# Fitting a Minibinder to Acyl Carrier Protein

We begin with an 89-residue minibinder that rests its second and third helices against a largely helical face of its target, acyl carrier protein.

The target sequence: MSSIFDKVKAIVVEQLGVDEEEVTMETSFEDLNADSLDIVELVMALEEEFDIEIPDEDAEKIKTIGSAVEYIKENQ

The starting binder: SGYQRALMERFLATADADIERVKAHPSLDHVGRRNLLNILERGKRKVIAAYQARIAGGNASEADKREVTKLVRRAAKLLHNDVTRFLSQ

In silico complex, binder last:
Amino acid sequence: MSSIFDKVKAIVVEQLGVDEEEVTMETSFEDLNADSLDIVELVMALEEEFDIEIPDEDAEKIKTIGSAVEYIKENQ
Amino acid sequence: SGYQRALMERFLATADADIERVKAHPSLDHVGRRNLLNILERGKRKVIAAYQARIAGGNASEADKREVTKLVRRAAKLLHNDVTRFLSQ
Repeated sequence: MSSIFDKVKAIVVEQLGVDEEEVTMETSFEDLNADSLDIVELVMALEEEFDIEIPDEDAEKIKTIGSAVEYIKENQ
Repeated sequence: SGYQRALMERFLATADADIERVKAHPSLDHVGRRNLLNILERGKRKVIAAYQARIAGGNASEADKREVTKLVRRAAKLLHNDVTRFLSQ
């Protein structure tokens, strides 16, 4: 059974084409060179994976892998 | 689905206007300008592709309509923020 972090990491690796070792709870999407369109697609992929809806105001606050994980934990 | 088409057309018109503003803005940040123009053009292509894939066939589900609407609104907001930041230089 994968953790929320493992699932988020898999999505980030697939969407941004980064190495798994680059992705930690402290890693920001900016560190991974994600641009604004990458962020839109990542948020929508997270909504699909975890079957949640993320309001735009909350999506704008998700800046790191860790913040994405915590948001999902709190909104499942 | 006329609503998603109208939403896409407004997005494209706004992106075209922003492209012209970014081109015309007197800034020495040439790399930032080039990167922003590339992102704007890519945004146009992604919105068109999403509309073509999910809506244009005529049998769009309610989920397809929601996904296209979310994509357009989120892309428009983040690209607007990017453009605003560049133009404030």

Every structure and binding outcome here comes from a prediction model, and none is measured.

The target offers a hydrophobic strip of Leu37, Val40 and Met44, bordered by acidic residues. The binder covers the strip with Ile39, Leu71, Leu78 and Leu79, while its lysines and arginines reach for the acids. Each trial mutates the best design so far, which we call the incumbent.

## Trial 1: K70R

On the binder's third helix, Lys70 lies against target Met44 and forms a salt bridge with Glu47. Arginine here is predicted to diminish binding. The variant cannot be placed reliably on the target, but since the charge is unchanged, side-chain shape may matter.

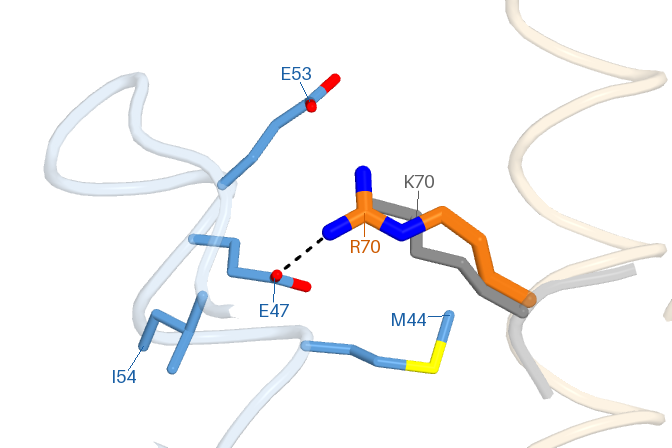
K70R near target Met44 and Glu47, with the old side chain gray, the new one orange and target residues blue. These views use one predicted model apiece and draw its polar contacts as dashes; the text goes by what most predictions agree on, which may be fewer bonds.

## Trial 2: G43I

Gly43, on the binder's second helix, only grazes target Leu37. Isoleucine in its place is computed to be strongly unfavorable, and no trustworthy complex emerges. Glycine has no side chain, so it may leave room that a close fit requires.

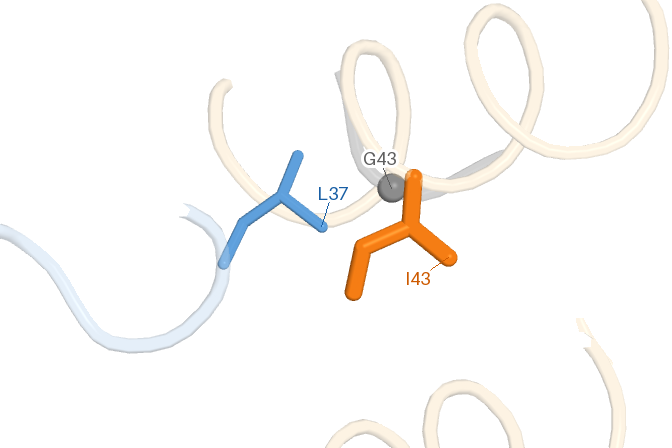
G43I beside target Leu37.

## Trial 3: R74F

Now take binder Arg74, on the third helix. It rests on target Val40, pairs with Glu47 and Asp56, and hydrogen-bonds to the backbone of Ile54. Phenylalanine is predicted to diminish binding sharply. Its placement is uncertain, but a phenyl ring cannot supply those polar bonds, which probably explains the loss.

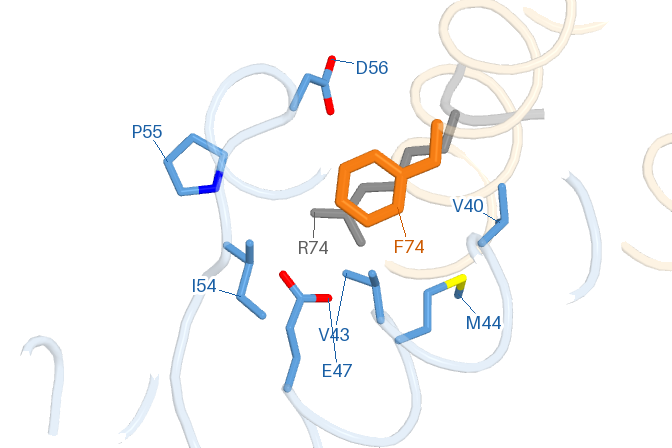
R74F among target Val40, Glu47, Ile54 and Asp56.

## Trial 4: K70H

Back at binder Lys70, we offer histidine to target Met44 and Glu47. The mutation is computed to be unfavorable, with no dependable geometry to inspect. Histidine is shorter and mostly neutral; taken with arginine, it suggests that lysine's combination of charge and slender reach suits this spot.

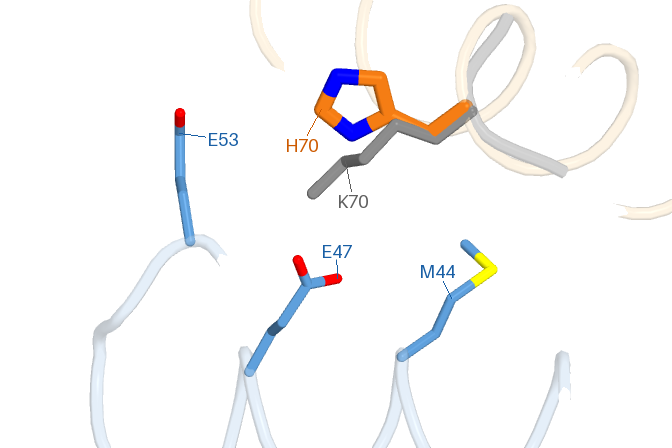
K70H near target Met44, Glu47 and Glu53.

## Trial 5: K46N

Lys46, on the binder's second helix, lies along target Glu41 and pairs with its charge. Substituting asparagine is predicted to diminish binding greatly. Without a reliable complex, contacts cannot tell us why. One possibility is that asparagine, a poor helix former, unsettles this helix.

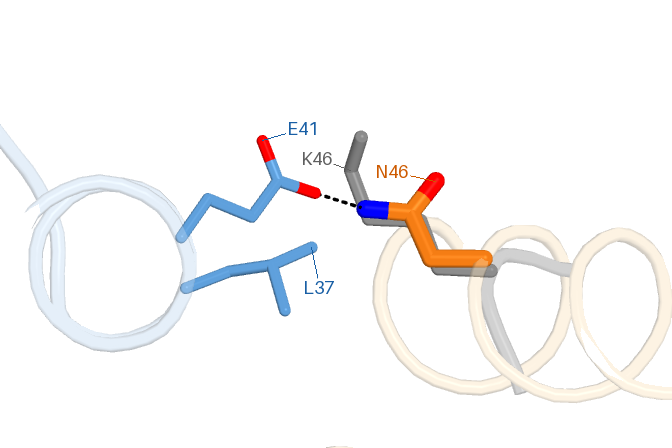
K46N beside target Leu37 and Glu41.

## Trial 6: R74N

What happens when asparagine replaces binder Arg74, the partner of target Glu47, Asp56 and the Ile54 backbone? The exchange is computed to be highly unfavorable, and the binder's position becomes uncertain. Asparagine can donate hydrogen bonds, but it probably lacks the necessary length and charge.

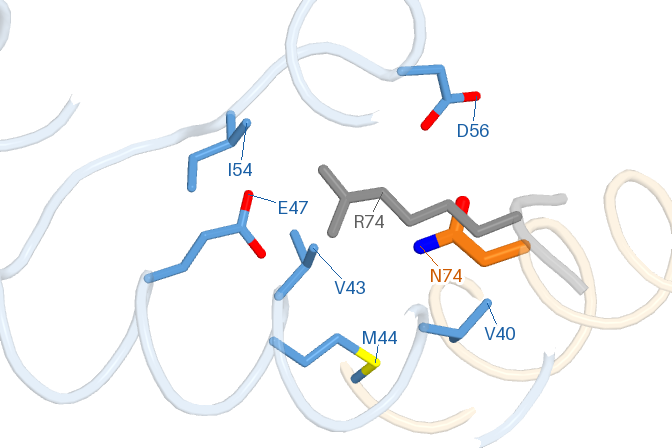
R74N among target Val40, Glu47, Ile54 and Asp56.

## Trial 7: R74V

Binder Arg74 also has a nonpolar contact, with target Val40, and this time it becomes valine. That is predicted to diminish binding severely. No convincing arrangement appears, presumably because a short hydrocarbon offers the nearby acids nothing. Our starting design is still the incumbent.

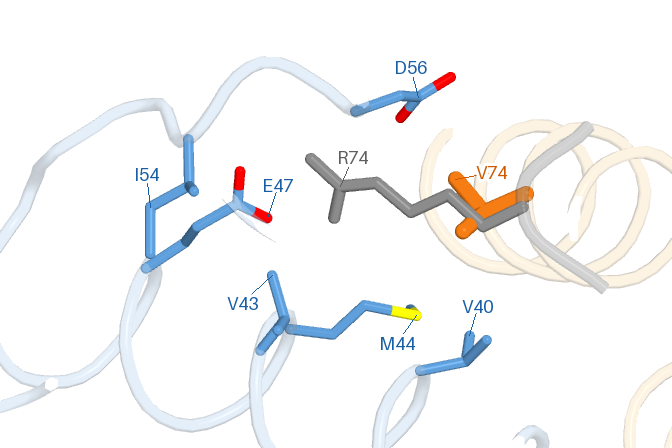
R74V with target Val40, Met44, Glu47 and Asp56.

## Trial 8: A75F

Next door, binder Ala75 just brushes target Leu37 and Val40. Phenylalanine here is predicted to boost binding greatly, giving us a new incumbent. The ring settles against Leu37, Val40 and Glu41, likely filling space that alanine leaves empty.

Elsewhere, binder Lys77 switches from target Glu60 to Asp56. Binder Ile39 and Leu78 lose their contacts with target Asp35 and Val40, respectively.

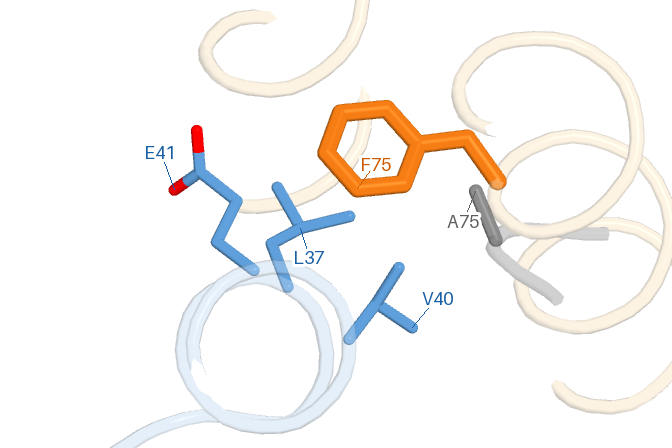
A75F beside target Leu37, Val40 and Glu41.

## Trial 9: F75E

We now exchange binder Phe75, seated on target Leu37, Val40 and Glu41, for glutamate. This is computed to be strongly unfavorable, so phenylalanine stays. The variant has no reliable placement; plausibly, a negative charge is ill suited to a hydrophobic patch with an acid beside it.

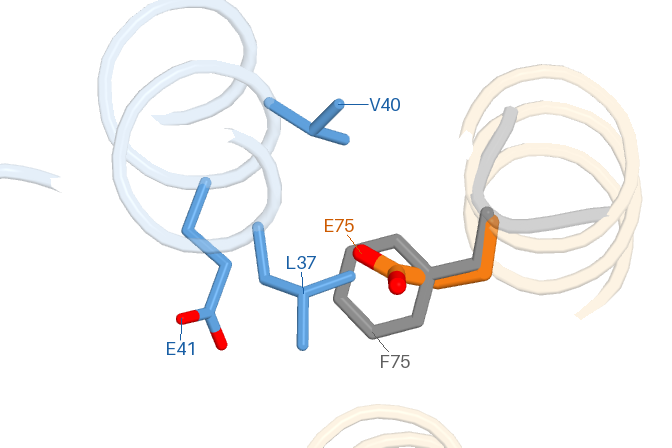
F75E, overlaid on the earlier design's pose, with target Leu37, Val40 and Glu41.

## Trial 10: R42K

On the incumbent's second helix, Arg42 forms salt bridges with target Asp35 and Asp38. Lysine is predicted to boost binding, and we carry it forward. It keeps both bridges and leans on target Leu37. Meanwhile, binder Ile39 regains target Asp35, and binder Lys46 loses a contact with Leu37. With the charge conserved, the gain may come from shedding arginine's bulky head.

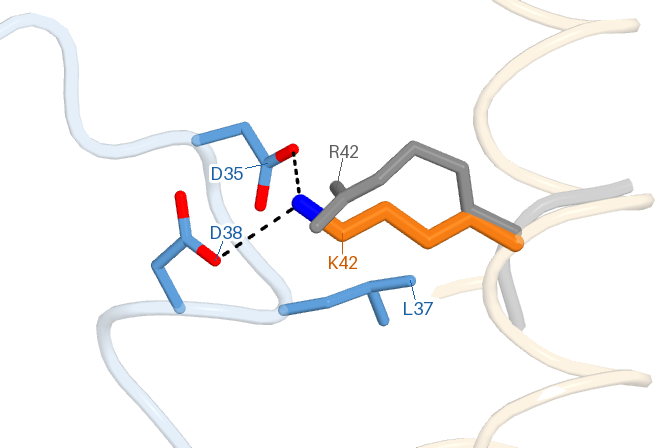
R42K near target Asp35, Leu37 and Asp38.

## Trial 11: E67H

Glu67, on the binder's third helix, sits close to target Glu48. A change to histidine is computed to be favorable and joins the incumbent. His67 hydrogen-bonds to Glu48 and rests against target Met44. The likely benefit is relief from repulsion between two acids, perhaps helped by these new contacts.

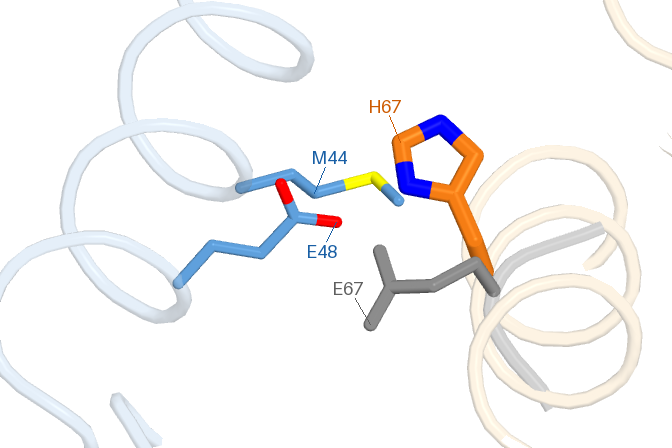
E67H beside target Met44 and Glu48.

## Trial 12: R74Y

Binder Arg74 still engages target Val40, Glu47, Asp56 and the Ile54 backbone when we try tyrosine. The mutation is predicted to diminish binding steeply and is dropped. Tyrosine lies against target Val40 and Met44, and binder Leu71 picks up target Glu41, but arginine's salt bridges and backbone bond vanish. Extra packing apparently cannot replace that network.

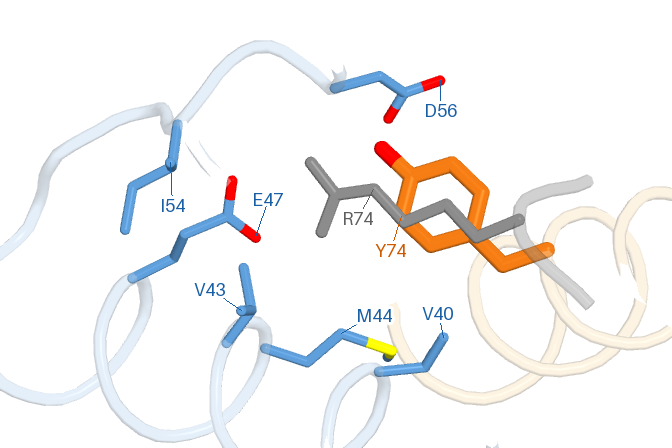
R74Y among target Val40, Met44, Glu47, Ile54 and Asp56.

## Trial 13: F75S

Serine now replaces binder Phe75 over target Leu37, Val40 and Glu41. It is computed to be unfavorable, and the incumbent stands. Like alanine, serine scarcely reaches Leu37 and Val40, again suggesting that hydrophobic bulk matters here. Binder Leu78 and Asp82 regain contacts with target Val40 and Ser36, respectively, while binder Lys77 loses target Asp56.

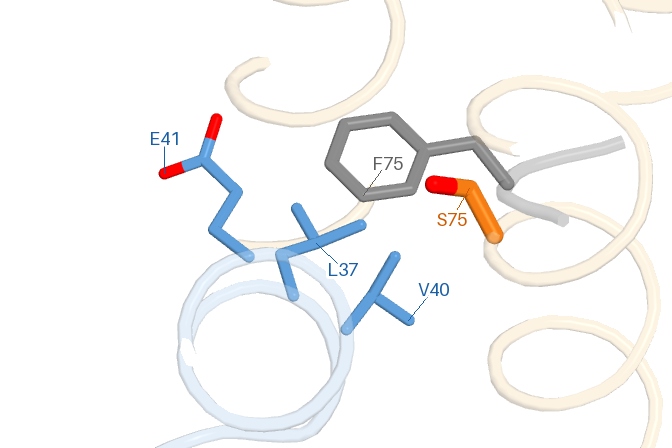
F75S beside target Leu37, Val40 and Glu41.

## Trial 14: L78A

Leu78, on the binder's third helix, presses against target Ser36 and Leu37. Trimming it to alanine is predicted to boost binding, and this becomes the incumbent. Ala78 only skims Ser36, Leu37 and Val40. Binder Asp82 gains a hydrogen bond to Ser36, while binder Lys77 loses its bridge to target Asp56. Perhaps the smaller residue lets the helix seat better, though the contacts alone do not establish that.

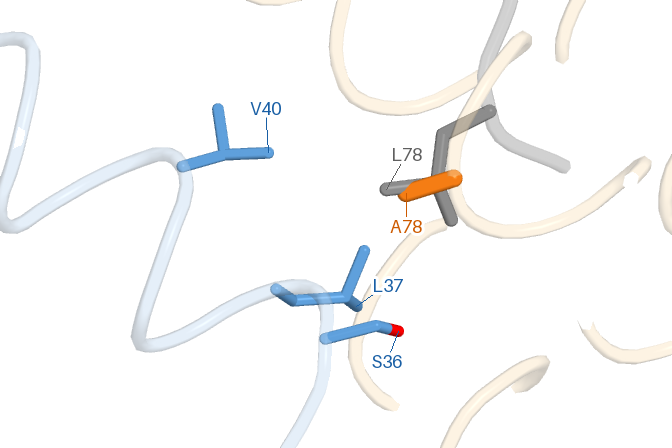
L78A near target Ser36, Leu37 and Val40.

## Trial 15: I39K

Ile39, on the binder's second helix, contacts target Asp35 and Leu37. Lysine is computed to be roughly neutral, so isoleucine stays. Lysine preserves both contacts and hydrogen-bonds to target Ser36, while binder Arg74 adds target Met44 and binder Lys77 recovers Asp56. Either side chain seems able to provide the packing, and the additions bring no evident gain.

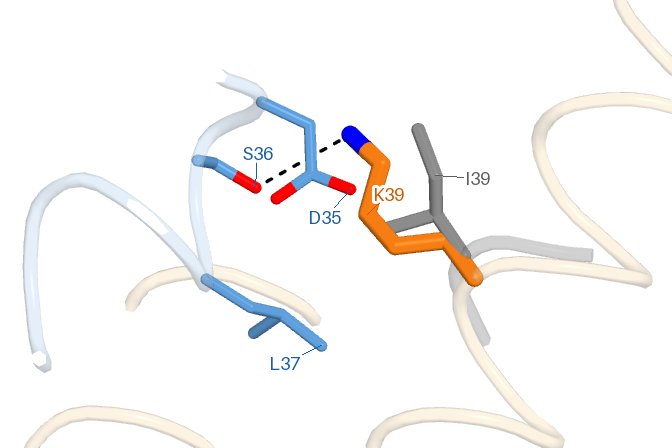
I39K with target Asp35, Ser36 and Leu37.

## Trial 16: G43L

We return to binder Gly43, in glancing contact with target Leu37, and install leucine. This is predicted to diminish binding drastically, and glycine remains. Leu43 does meet Leu37, but binder Leu79 loses its own contact there. Together with isoleucine, this suggests that bulk at position 43 crowds the interface.

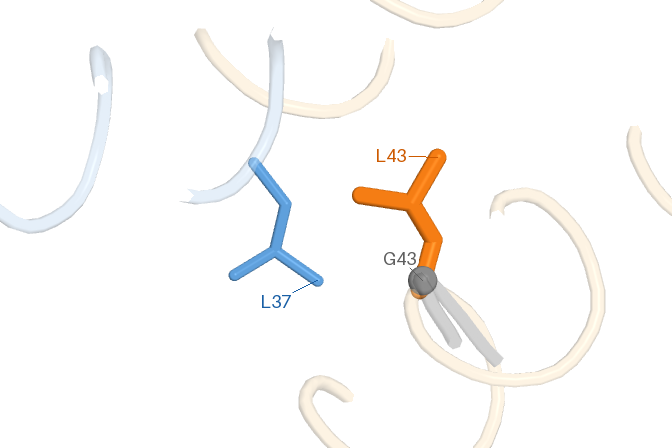
G43L beside target Leu37.

## Trial 17: K46R

Binder Lys46, still paired with target Glu41, becomes arginine. Binding is predicted to stay about the same, so we keep lysine. Arginine maintains the Glu41 contacts and adds a salt bridge to target Asp38, which is apparently worth little here.

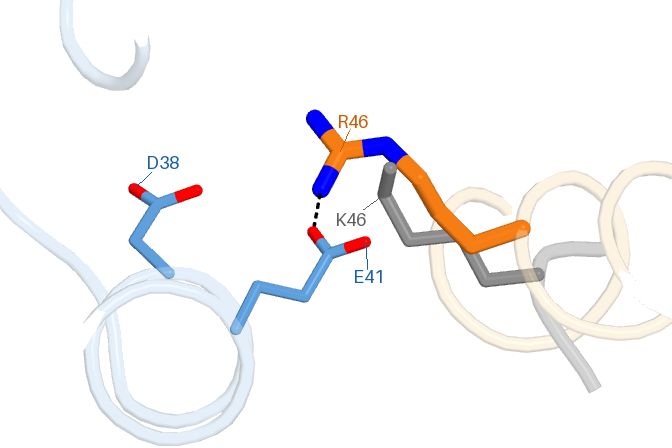
K46R near target Asp38 and Glu41.

## Trial 18: K46L

Leucine takes the place of binder Lys46, opposite target Glu41. The swap is computed to make little difference, and the incumbent holds. Leucine hardly reaches Glu41, so the salt bridge looks dispensable in this design. Lysine, arginine and leucine all suit helices better than asparagine, which may explain the pattern, although asparagine is tried in a different background.

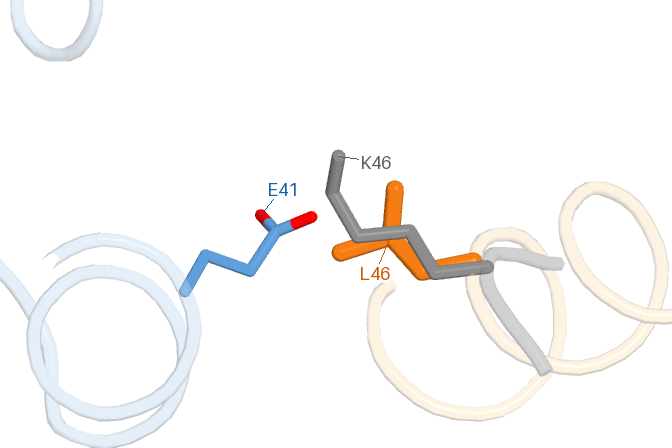
K46L beside target Glu41.

## Trial 19: K42G

Binder Lys42 bridges target Asp35 and Asp38, and we reduce it to glycine. This is predicted to leave binding essentially unchanged, so lysine is retained. Glycine makes no lasting target contact, but binder Lys46 picks up Asp38 and may compensate. That fits the idea that R42K helps mainly by removing arginine.

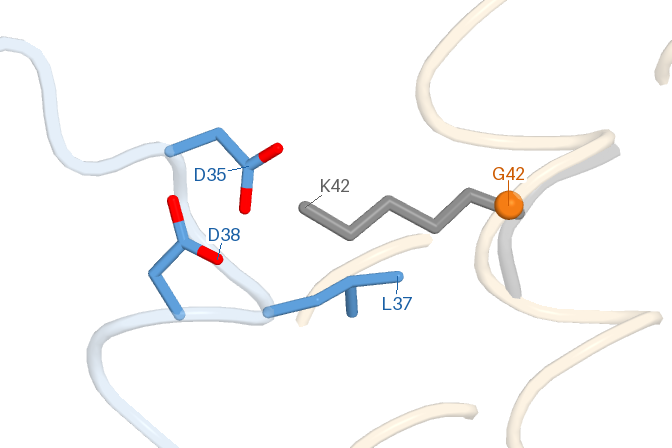
K42G near target Asp35, Leu37 and Asp38.

## What this target wants

The best design overall is R42K+E67H+A75F+L78A, predicted to bind far better than the start, with a confidently modelled interface.

Its sequence: SGYQRALMERFLATADADIERVKAHPSLDHVGRRNLLNILEKGKRKVIAAYQARIAGGNASEADKRHVTKLVRRFAKALHNDVTRFLSQ

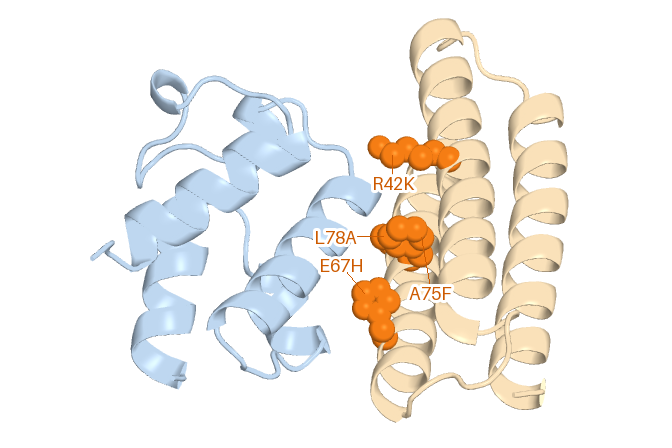
The final complex, with the target pale blue, the binder pale orange and the side chains of R42K+E67H+A75F+L78A as orange spheres.

The predictions favor two neighboring anchors on the binder's third helix. Position 74 wants arginine, reaching target Glu47, Asp56 and the Ile54 backbone. Position 75 wants a large hydrophobic side chain such as phenylalanine over target Leu37 and Val40.

Around target Met44, they favor lysine at binder position 70 and histidine over glutamate at 67, although the final model keeps only that histidine's packing contact. Binder Leu71 and Leu79 cover more of the hydrophobic strip, while Arg73, Lys77 and Asp82 meet target Asp56, Glu60 and Ser36, respectively; no trial tests these positions.

Small residues are favored at binder positions 43 and 78. Positions 39, 42 and 46 are more forgiving, and extra polar contacts there bring little predicted benefit. Finally, the predictions argue against replacing Arg74, adding bulk at 43, putting a small or acidic residue at 75, or using arginine at 42 or asparagine at 46.